Designing a minibinder against Shufflon protein B

How can a helical protein grip a surface made of strands and loops? This site on Shufflon protein B, from Enterobacteriaceae, mixes aromatic rings, exposed backbone groups and a few charges. A binder has to cover the greasy parts while leaving the polar ones with partners, whether its own side chains or water.

The target sequence is: MCQSGVWKHVGKGDIQVVSVTAEAWRFPSTTAWCPAGKKITGGGANCFTPGGSIWLVHSAPAGDNGWVATCDTTKDKNASIIVHALCL

The starting minibinder, 92 residues long, is: SSEVLREARSIGEQLINATSVSQIRRLAAKVPSLARRAKRAGALEEAREILIEAMRQAHRAIAERELLGLQDAMNAFQNKFGESFEAAEKSN

Here is the predicted structure of the unmutated complex.
Amino acid sequence: MCQSGVWKHVGKGDIQVVSVTAEAWRFPSTTAWCPAGKKITGGGANCFTPGGSIWLVHSAPAGDNGWVATCDTTKDKNASIIVHALCL
Amino acid sequence: SSEVLREARSIGEQLINATSVSQIRRLAAKVPSLARRAKRAGALEEAREILIEAMRQAHRAIAERELLGLQDAMNAFQNKFGESFEAAEKSN
């Protein structure tokens, strides 16, 4: 919220979310890349494993145009990750 | 068992220090034979634990060094690892 009393349009229609999934044994990891000409402005990830706990152990920008994340099940089982890059 | 565990540690160190997809792929190719030999040597669980810790450290190292694009190769290594050690565990 702008405190100056003037609303700045923050490119609301220009933000593009790119989502990428991967599945792997125990430590799934992947990067969601922004389209050409766009820069990373935020990101996140969800970790999924059937019937158990799972942890997001890394989530960060990948250079200036992507988002990278990694999960860990701490067990001998497959897991999935979905990574979201918010690109502007 | 000493030889197979030294090999597991060597693979693990190379994985942690890997900087390219081809390096990780070459290491993954060694895993099925290592798992079979570790089973025969009675060292399967210890070799398994060595490589699990190496995979954890490799992901941290890749992230810390911003080595973009290695995640798919690491996922493939992990899948080969899980498959190989499960198969070796079930073998006689």
């Amino acid at each position: 919220m702008c405190q100056s009393g003037v609303w700045k349009h923050v490119g609301k229609g220009d933000i593009q979310v790119v989502s990428v999934t991967a599945e792997a044994w125990r430590f799934p990891s992947t990067t969601a890349w922004c389209p050409a000409g766009k820069k990373i402005t935020g990101g996140g990830a969800n970790c999924f494993t059937p019937g158990g706990s799972i942890w997001l152990v890394h989530s960060a920008p990948a250079g200036d145009n992507g988002w990278v994340a990694t999960c860990d099940t701490t067990k001998d089982k497959n897991a999935s990750i979905i990574v979201h890059a918010l690109c502007l | 068992s000493s030889e197979v565990l030294r090999e597991a540690r060597s693979i693990g160190e190379q994985l942690i220090n890997a900087t390219s997809v081809s390096q990780i792929r070459r290491l993954a190719a060694k895993v099925p034979s290592l798992a079979r030999r570790a089973k025969r040597a009675g060292a399967l669980e210890e070799a398994r634990e060595i490589l699990i810790e190496a995979m954890r450290q490799a992901h941290r190292a890749i992230a810390e060094r911003e080595l973009l694009g290695l995640q798919d190769a690491m996922n493939a290594f992990q899948n080969k690892f899980g498959e190989s050690f499960e198969a070796a565990e079930k073998s006689n």

All the structures and binding effects described here are computed, and none is measured. The binder meets the target with helices 3 and 4. Each step mutates the baseline, meaning the best design so far, and is judged against it.

If only gains in binding are worth keeping, does N79Y qualify? It does not, as predicted binding goes down. On binder helix 4, N79 rests against target A24 and hydrogen-bonds to the backbone of W25. Tyrosine bonds to the A24 backbone instead and reaches target N78. Binder Q71 gains hydrogen bonds, but it loses some packing, as do H59 and A63, which suggests that the larger ring shifts how the binder sits.

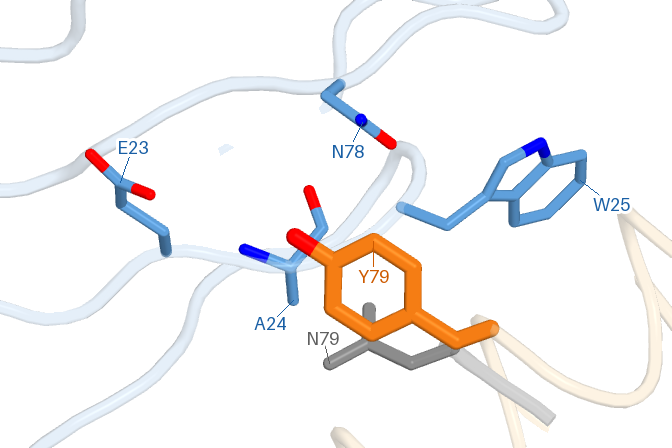
N79Y near target E23, A24, W25 and N78, with the old side chain in gray, the new one in orange and target residues in blue. Each close-up shows one of several predicted models, with close polar atoms joined by dashes; the text follows the consensus of the predictions, so the two can differ.

What is the expected outcome of Q78S? Binding probably improves. Binder Q78, on helix 4, lies against target W25 and F27 and hydrogen-bonds to their backbone. Serine keeps only the packing against W25, while binder L68 gains contact with target V68. A smaller residue may let the helix settle in a way that outweighs the lost bonds. Q78S joins the baseline.

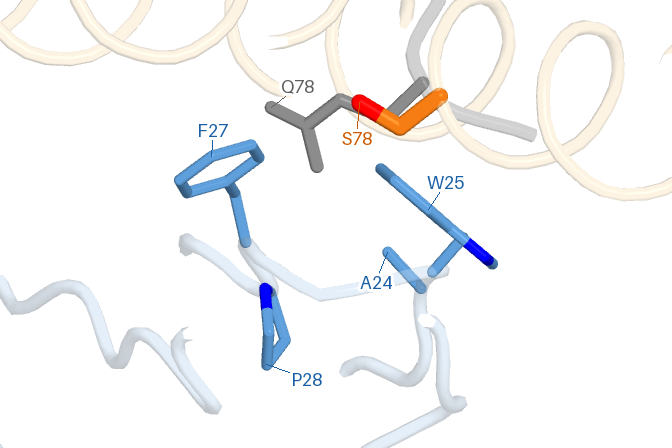
Q78S beside target A24, W25, F27 and P28.

Is the N75L version a better binder than the baseline? No, it is predicted to be far poorer. N75, on binder helix 4, touches target A24 and hydrogen-bonds to the backbone of S29. Leucine is similar in size but has no polar group to make that bond, a plausible cause of the loss. The variant cannot be placed reliably on the target, so its contacts are unknown.

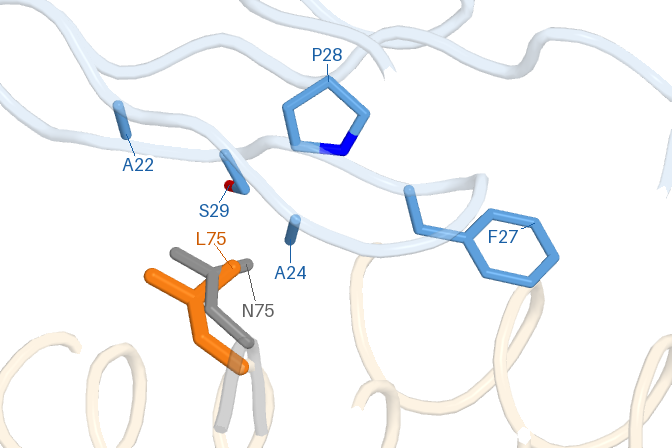
N75L with target A22, A24, F27, P28 and S29.

Would A63Q/N75Y be preferred for engaging the target? No, the baseline is predicted to bind far better. Binder A63, on helix 3, ordinarily touches target H58, and N75 supplies the bond to the target's S29 backbone. With both enlarged, no trustworthy arrangement emerges. Losing the asparagine again is a reasonable suspect, although this step cannot separate the two mutations.

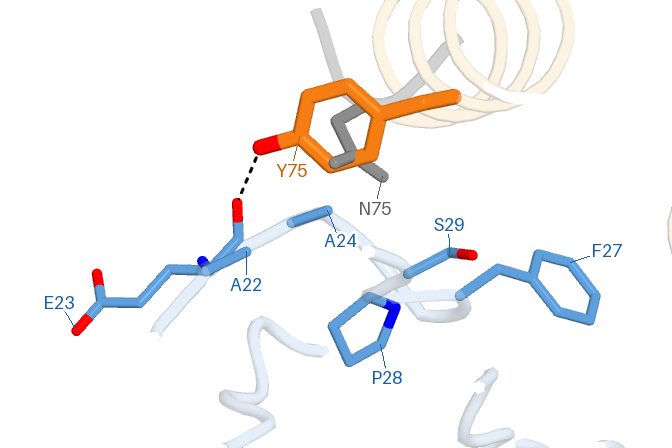
N75Y among target A22, E23, A24, F27, P28 and S29.

How should we characterise the outcome of R48K? Predicted binding is greatly improved. At this position on binder helix 3, arginine and lysine both form a salt bridge with target D76. Lysine carries its charge on a more compact group, but the contacts are the same and do not explain so large a gain. R48K is carried forward.

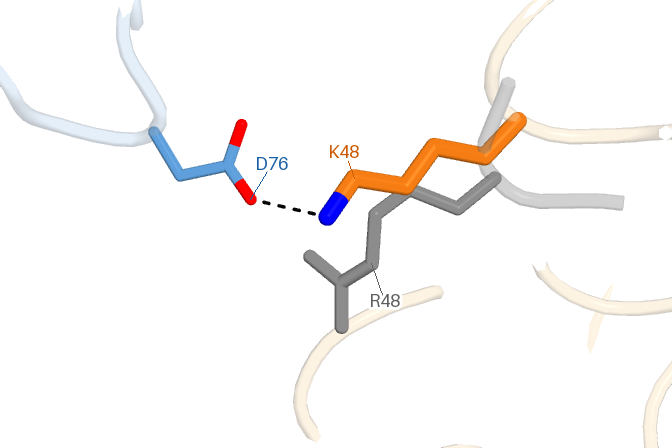
R48K next to target D76.

Is H59N/A63I expected to enhance or reduce affinity? It is expected to enhance it. On binder helix 3, H59 lies against target F27 and T70, whereas asparagine only grazes F27 and S29. Isoleucine at 63 keeps alanine's contact with target H58 and extends to V68, while binder N79 loses its packing against target A24. The added hydrophobic contact may pay for these losses, though neither mutation is tested alone. Both enter the baseline.

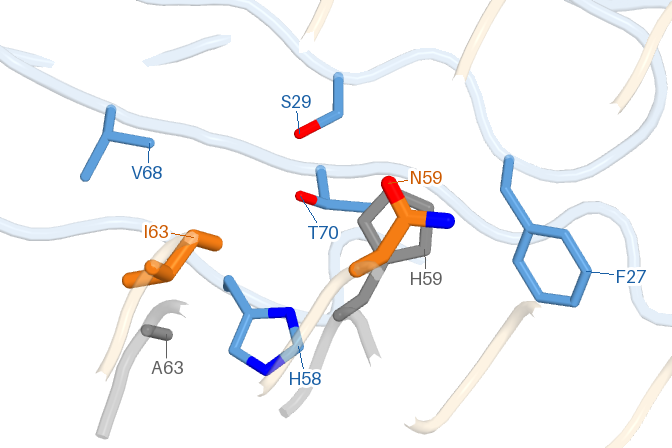
H59N/A63I with target F27, S29, H58, V68 and T70.

Does I63Y/Q71H earn a place by improving binding? No, predicted binding falls steeply. Tyrosine at 63 keeps target V68 but trades H58 for A60. On binder helix 4, Q71 hydrogen-bonds to target S29 and to both the side chain and backbone of T31, and histidine retains only the bond to S29. A rigid ring may be unable to follow glutamine's flexible amide, but either mutation could be responsible.

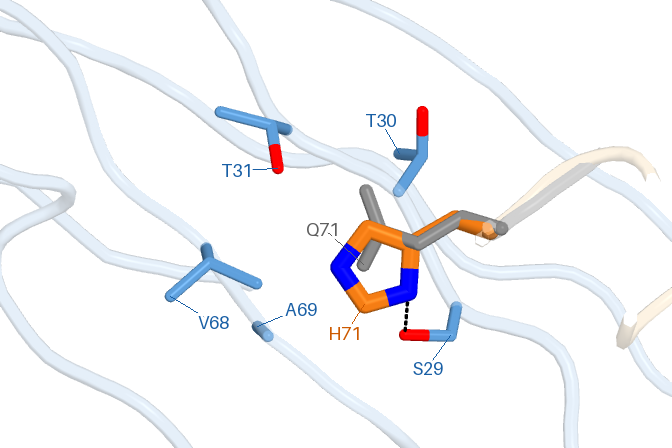
Q71H beside target S29, T30, T31, V68 and A69.

What should we expect from M55W/Q71N? Binding is probably much diminished. M55, on binder helix 3, touches target W25 and F27, while tryptophan touches only F27. The shorter amide at 71 still bonds to target T31 but loses the bonds to S29 and the T31 backbone. Packing and hydrogen bonding both thin out, so the blame cannot be assigned to one.

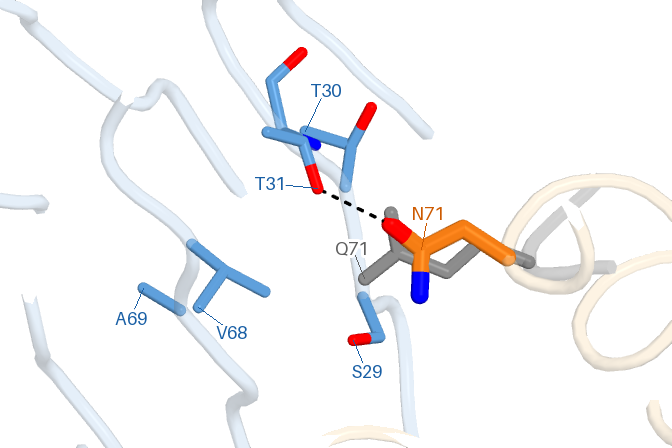
Q71N beside target S29, T30, T31, V68 and A69.

Does I52M make a better binder than the baseline? No, it makes a far poorer one in the prediction. Binder I52, on helix 3, now nestles against target W25 and F27. Methionine keeps W25 but exchanges F27 for R26. Both side chains are hydrophobic, so the difference may lie in how the compact, branched isoleucine fits the rings.

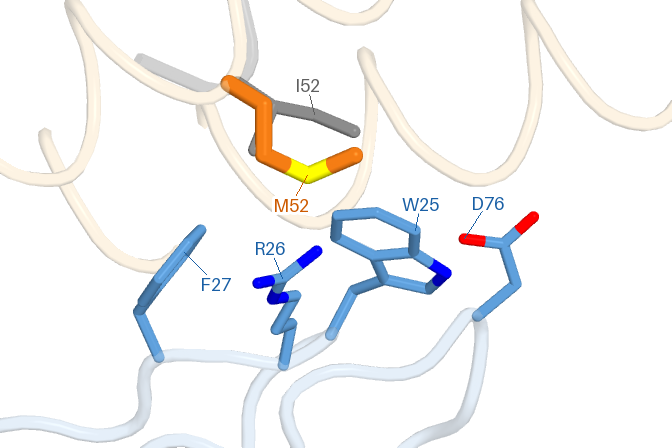
I52M with target W25, R26, F27 and D76.

Would I52W be preferred over the baseline? No, the baseline has much stronger computed binding. Tryptophan keeps target F27 and meets R26 but gives up W25, and binder M55 loses W25 as well. The bulky ring appears to disturb its neighbor's packing along with its own.

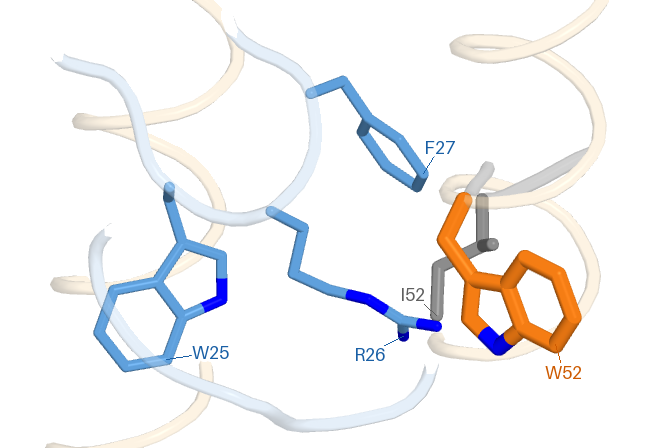
I52W near target W25, R26 and F27.

How does binding respond to F81V? It is predicted to stay about the same. Phenylalanine and valine both touch target W25 from binder helix 4. Elsewhere, binder S78 loses that tryptophan and binder I52 picks up target R26. An aromatic ring seems unnecessary at 81, but with nothing gained, the baseline keeps F81.

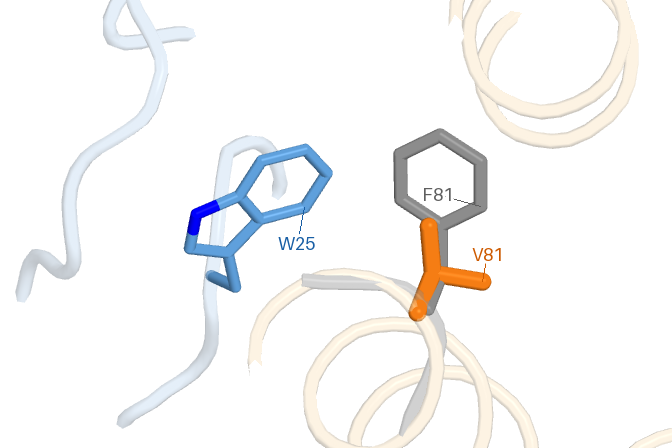
F81V next to target W25.

Should R60H raise affinity or lower it? It is expected to do neither. Position 60 is on binder helix 3, and neither arginine nor histidine makes a lasting contact with the target from there. The swap presumably leaves the interface with little to respond to.

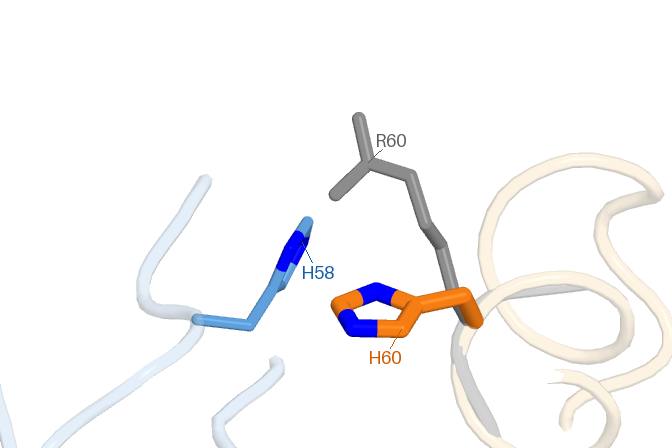
R60H in the vicinity of target H58.

If stronger binding is the requirement, does S78W meet it? No, computed binding drops sharply. Serine touches only target W25, whereas tryptophan adds A24 and F27 and hydrogen-bonds to the F27 backbone. Binder N59 also bonds to that backbone, and binder I52 reaches target R26. These extra contacts do not explain the drop, though fitting so large a ring may strain the interface.

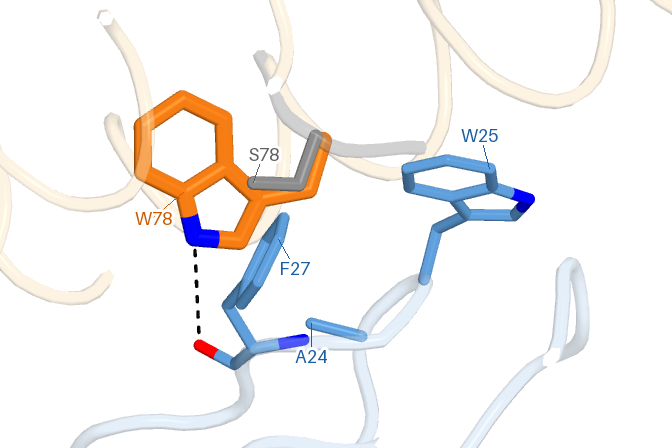
S78W with target A24, W25 and F27.

What is the likely outcome of I52F? Binding is predicted to be greatly diminished. Like methionine, phenylalanine keeps target W25 but contacts R26 in place of F27. An aromatic partner might seem natural for an aromatic patch, yet shape apparently matters more here than chemical resemblance.

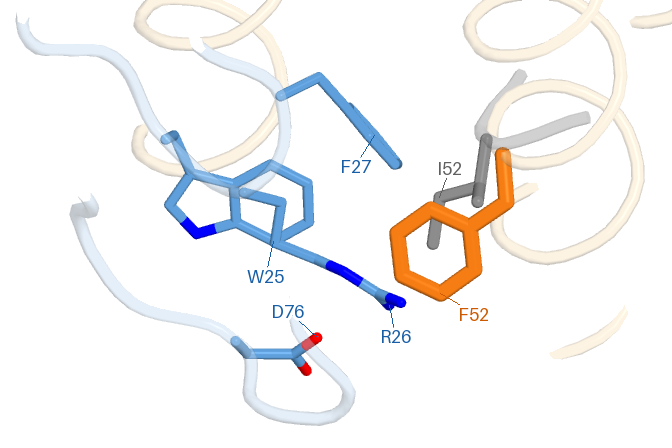
I52F among target W25, R26, F27 and D76.

Is the R60K version a better binder? No, it is predicted to be on par with the baseline. Lysine preserves the positive charge and, like arginine, finds no stable partner on the target. The same exchange has a large effect at binder position 48, so a substitution has to be judged in its surroundings.

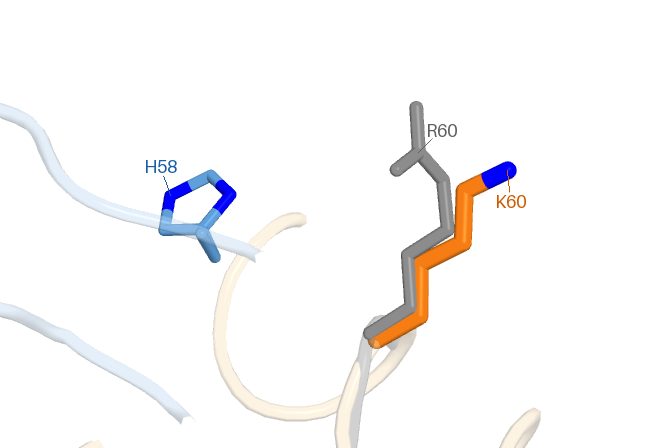
R60K shown with target H58.

Would L68Y/S78Q engage the target better than the baseline does? No, neither has a predicted advantage. On binder helix 4, L68 lies against target W33 and V68, and tyrosine keeps these while adding A62. Glutamine at 78 restores the bonds to the backbone of target W25 and F27, and packs against F27 instead of W25. Since serine earlier outranks glutamine, tyrosine may be offsetting a cost, but it is never tested alone. L68 and S78 stay.

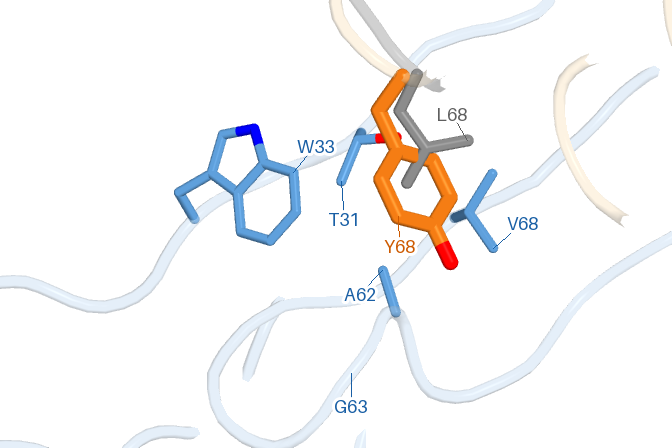
L68Y near target T31, W33, A62, G63 and V68.

How would you describe the effect of N59V? Predicted binding is severely impaired. Binder N59 only brushes target F27 and S29, yet the valine variant yields no dependable bound structure. Such light contacts do not account for the result. Histidine and asparagine are both polar, so perhaps a nonpolar, beta-branched residue suits neither the nearby target backbone nor its own helix.

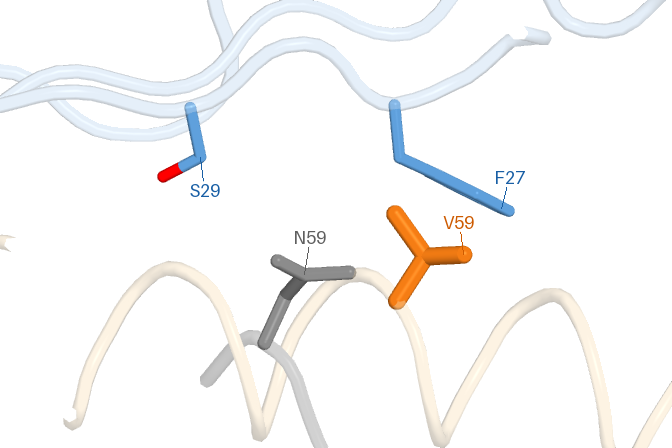
N59V, overlaid on the earlier design's pose, with target F27 and S29.

Is R60W likely to strengthen or weaken affinity? The prediction is that it does neither. Tryptophan reaches target H58, where arginine has no persistent contact. That touch is perhaps too peripheral to matter, and R60 stays in the baseline.

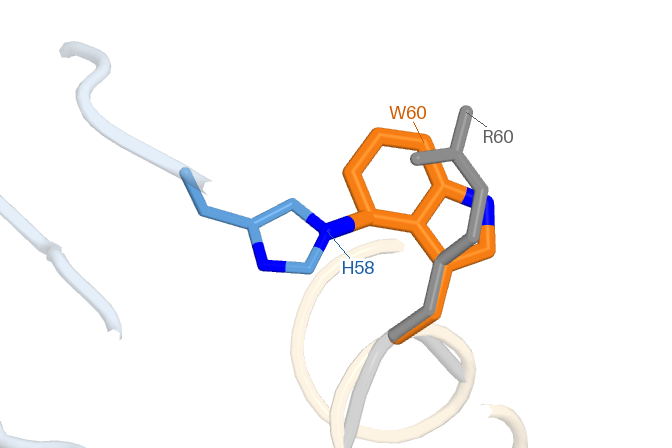
R60W alongside target H58.

Does I52E qualify as a gain in binding? It does not, because modelled binding goes down. Glutamate gives up target W25 and F27 and forms a salt bridge with R26, while sitting near the negative charge of target D76. The bridge may partly repay the lost packing and the repulsion, which would explain a milder loss than with methionine, tryptophan or phenylalanine.

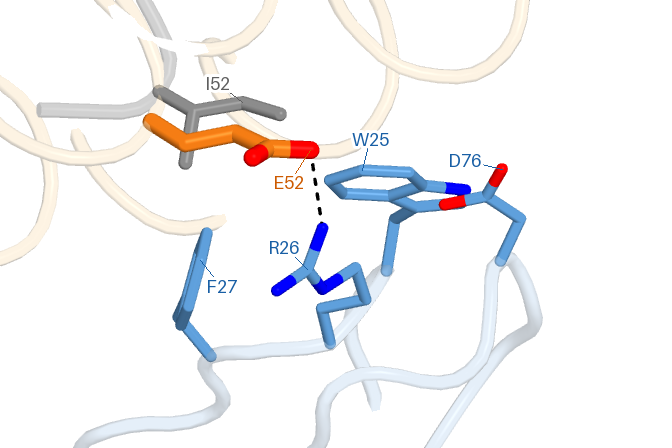
I52E with target W25, R26, F27 and D76.

The best design of the series carries R48K/H59N/A63I/Q78S. It is predicted to bind far better than the start, and its interface is modelled with confidence.

Its sequence is: SSEVLREARSIGEQLINATSVSQIRRLAAKVPSLARRAKRAGALEEAKEILIEAMRQANRAIIERELLGLQDAMNAFSNKFGESFEAAEKSN

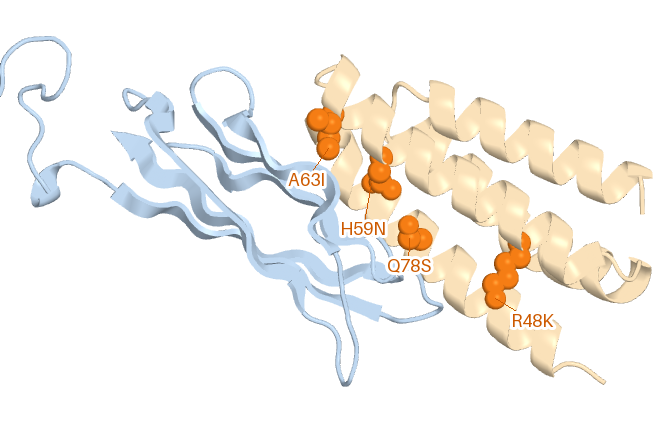
The whole final complex, with the target in pale blue, the binder in pale orange and the side chains that differ from the start as orange spheres.

So what does this target want from a binder? The predictions favor well-fitted hydrophobic cover for target W25 and F27, supplied by binder I52 and M55, and isoleucine outranks every alternative tried at 52. Binder I63 and L68 cover a second patch, formed by target H58, V68 and W33, although I63 is favored only as a pair with N59. Positive side chains answer the target's acids, with binder K48, strongly preferred to arginine, facing D76 and binder R56 facing D72.

Along binder helix 4, the predictions favor amides that reach the target's backbone and hydroxyl groups: Q71 for target S29 and T31, N75 for the S29 backbone and N79 for the W25 backbone. A small serine suits binder position 78, while 60 tolerates every residue tried and 81 accepts valine. They disfavor aromatic residues at 52 and 79, tryptophan at 78, valine at 59 and the loss of asparagine at 75, and they give no reason to add bulk merely because it touches more of the target.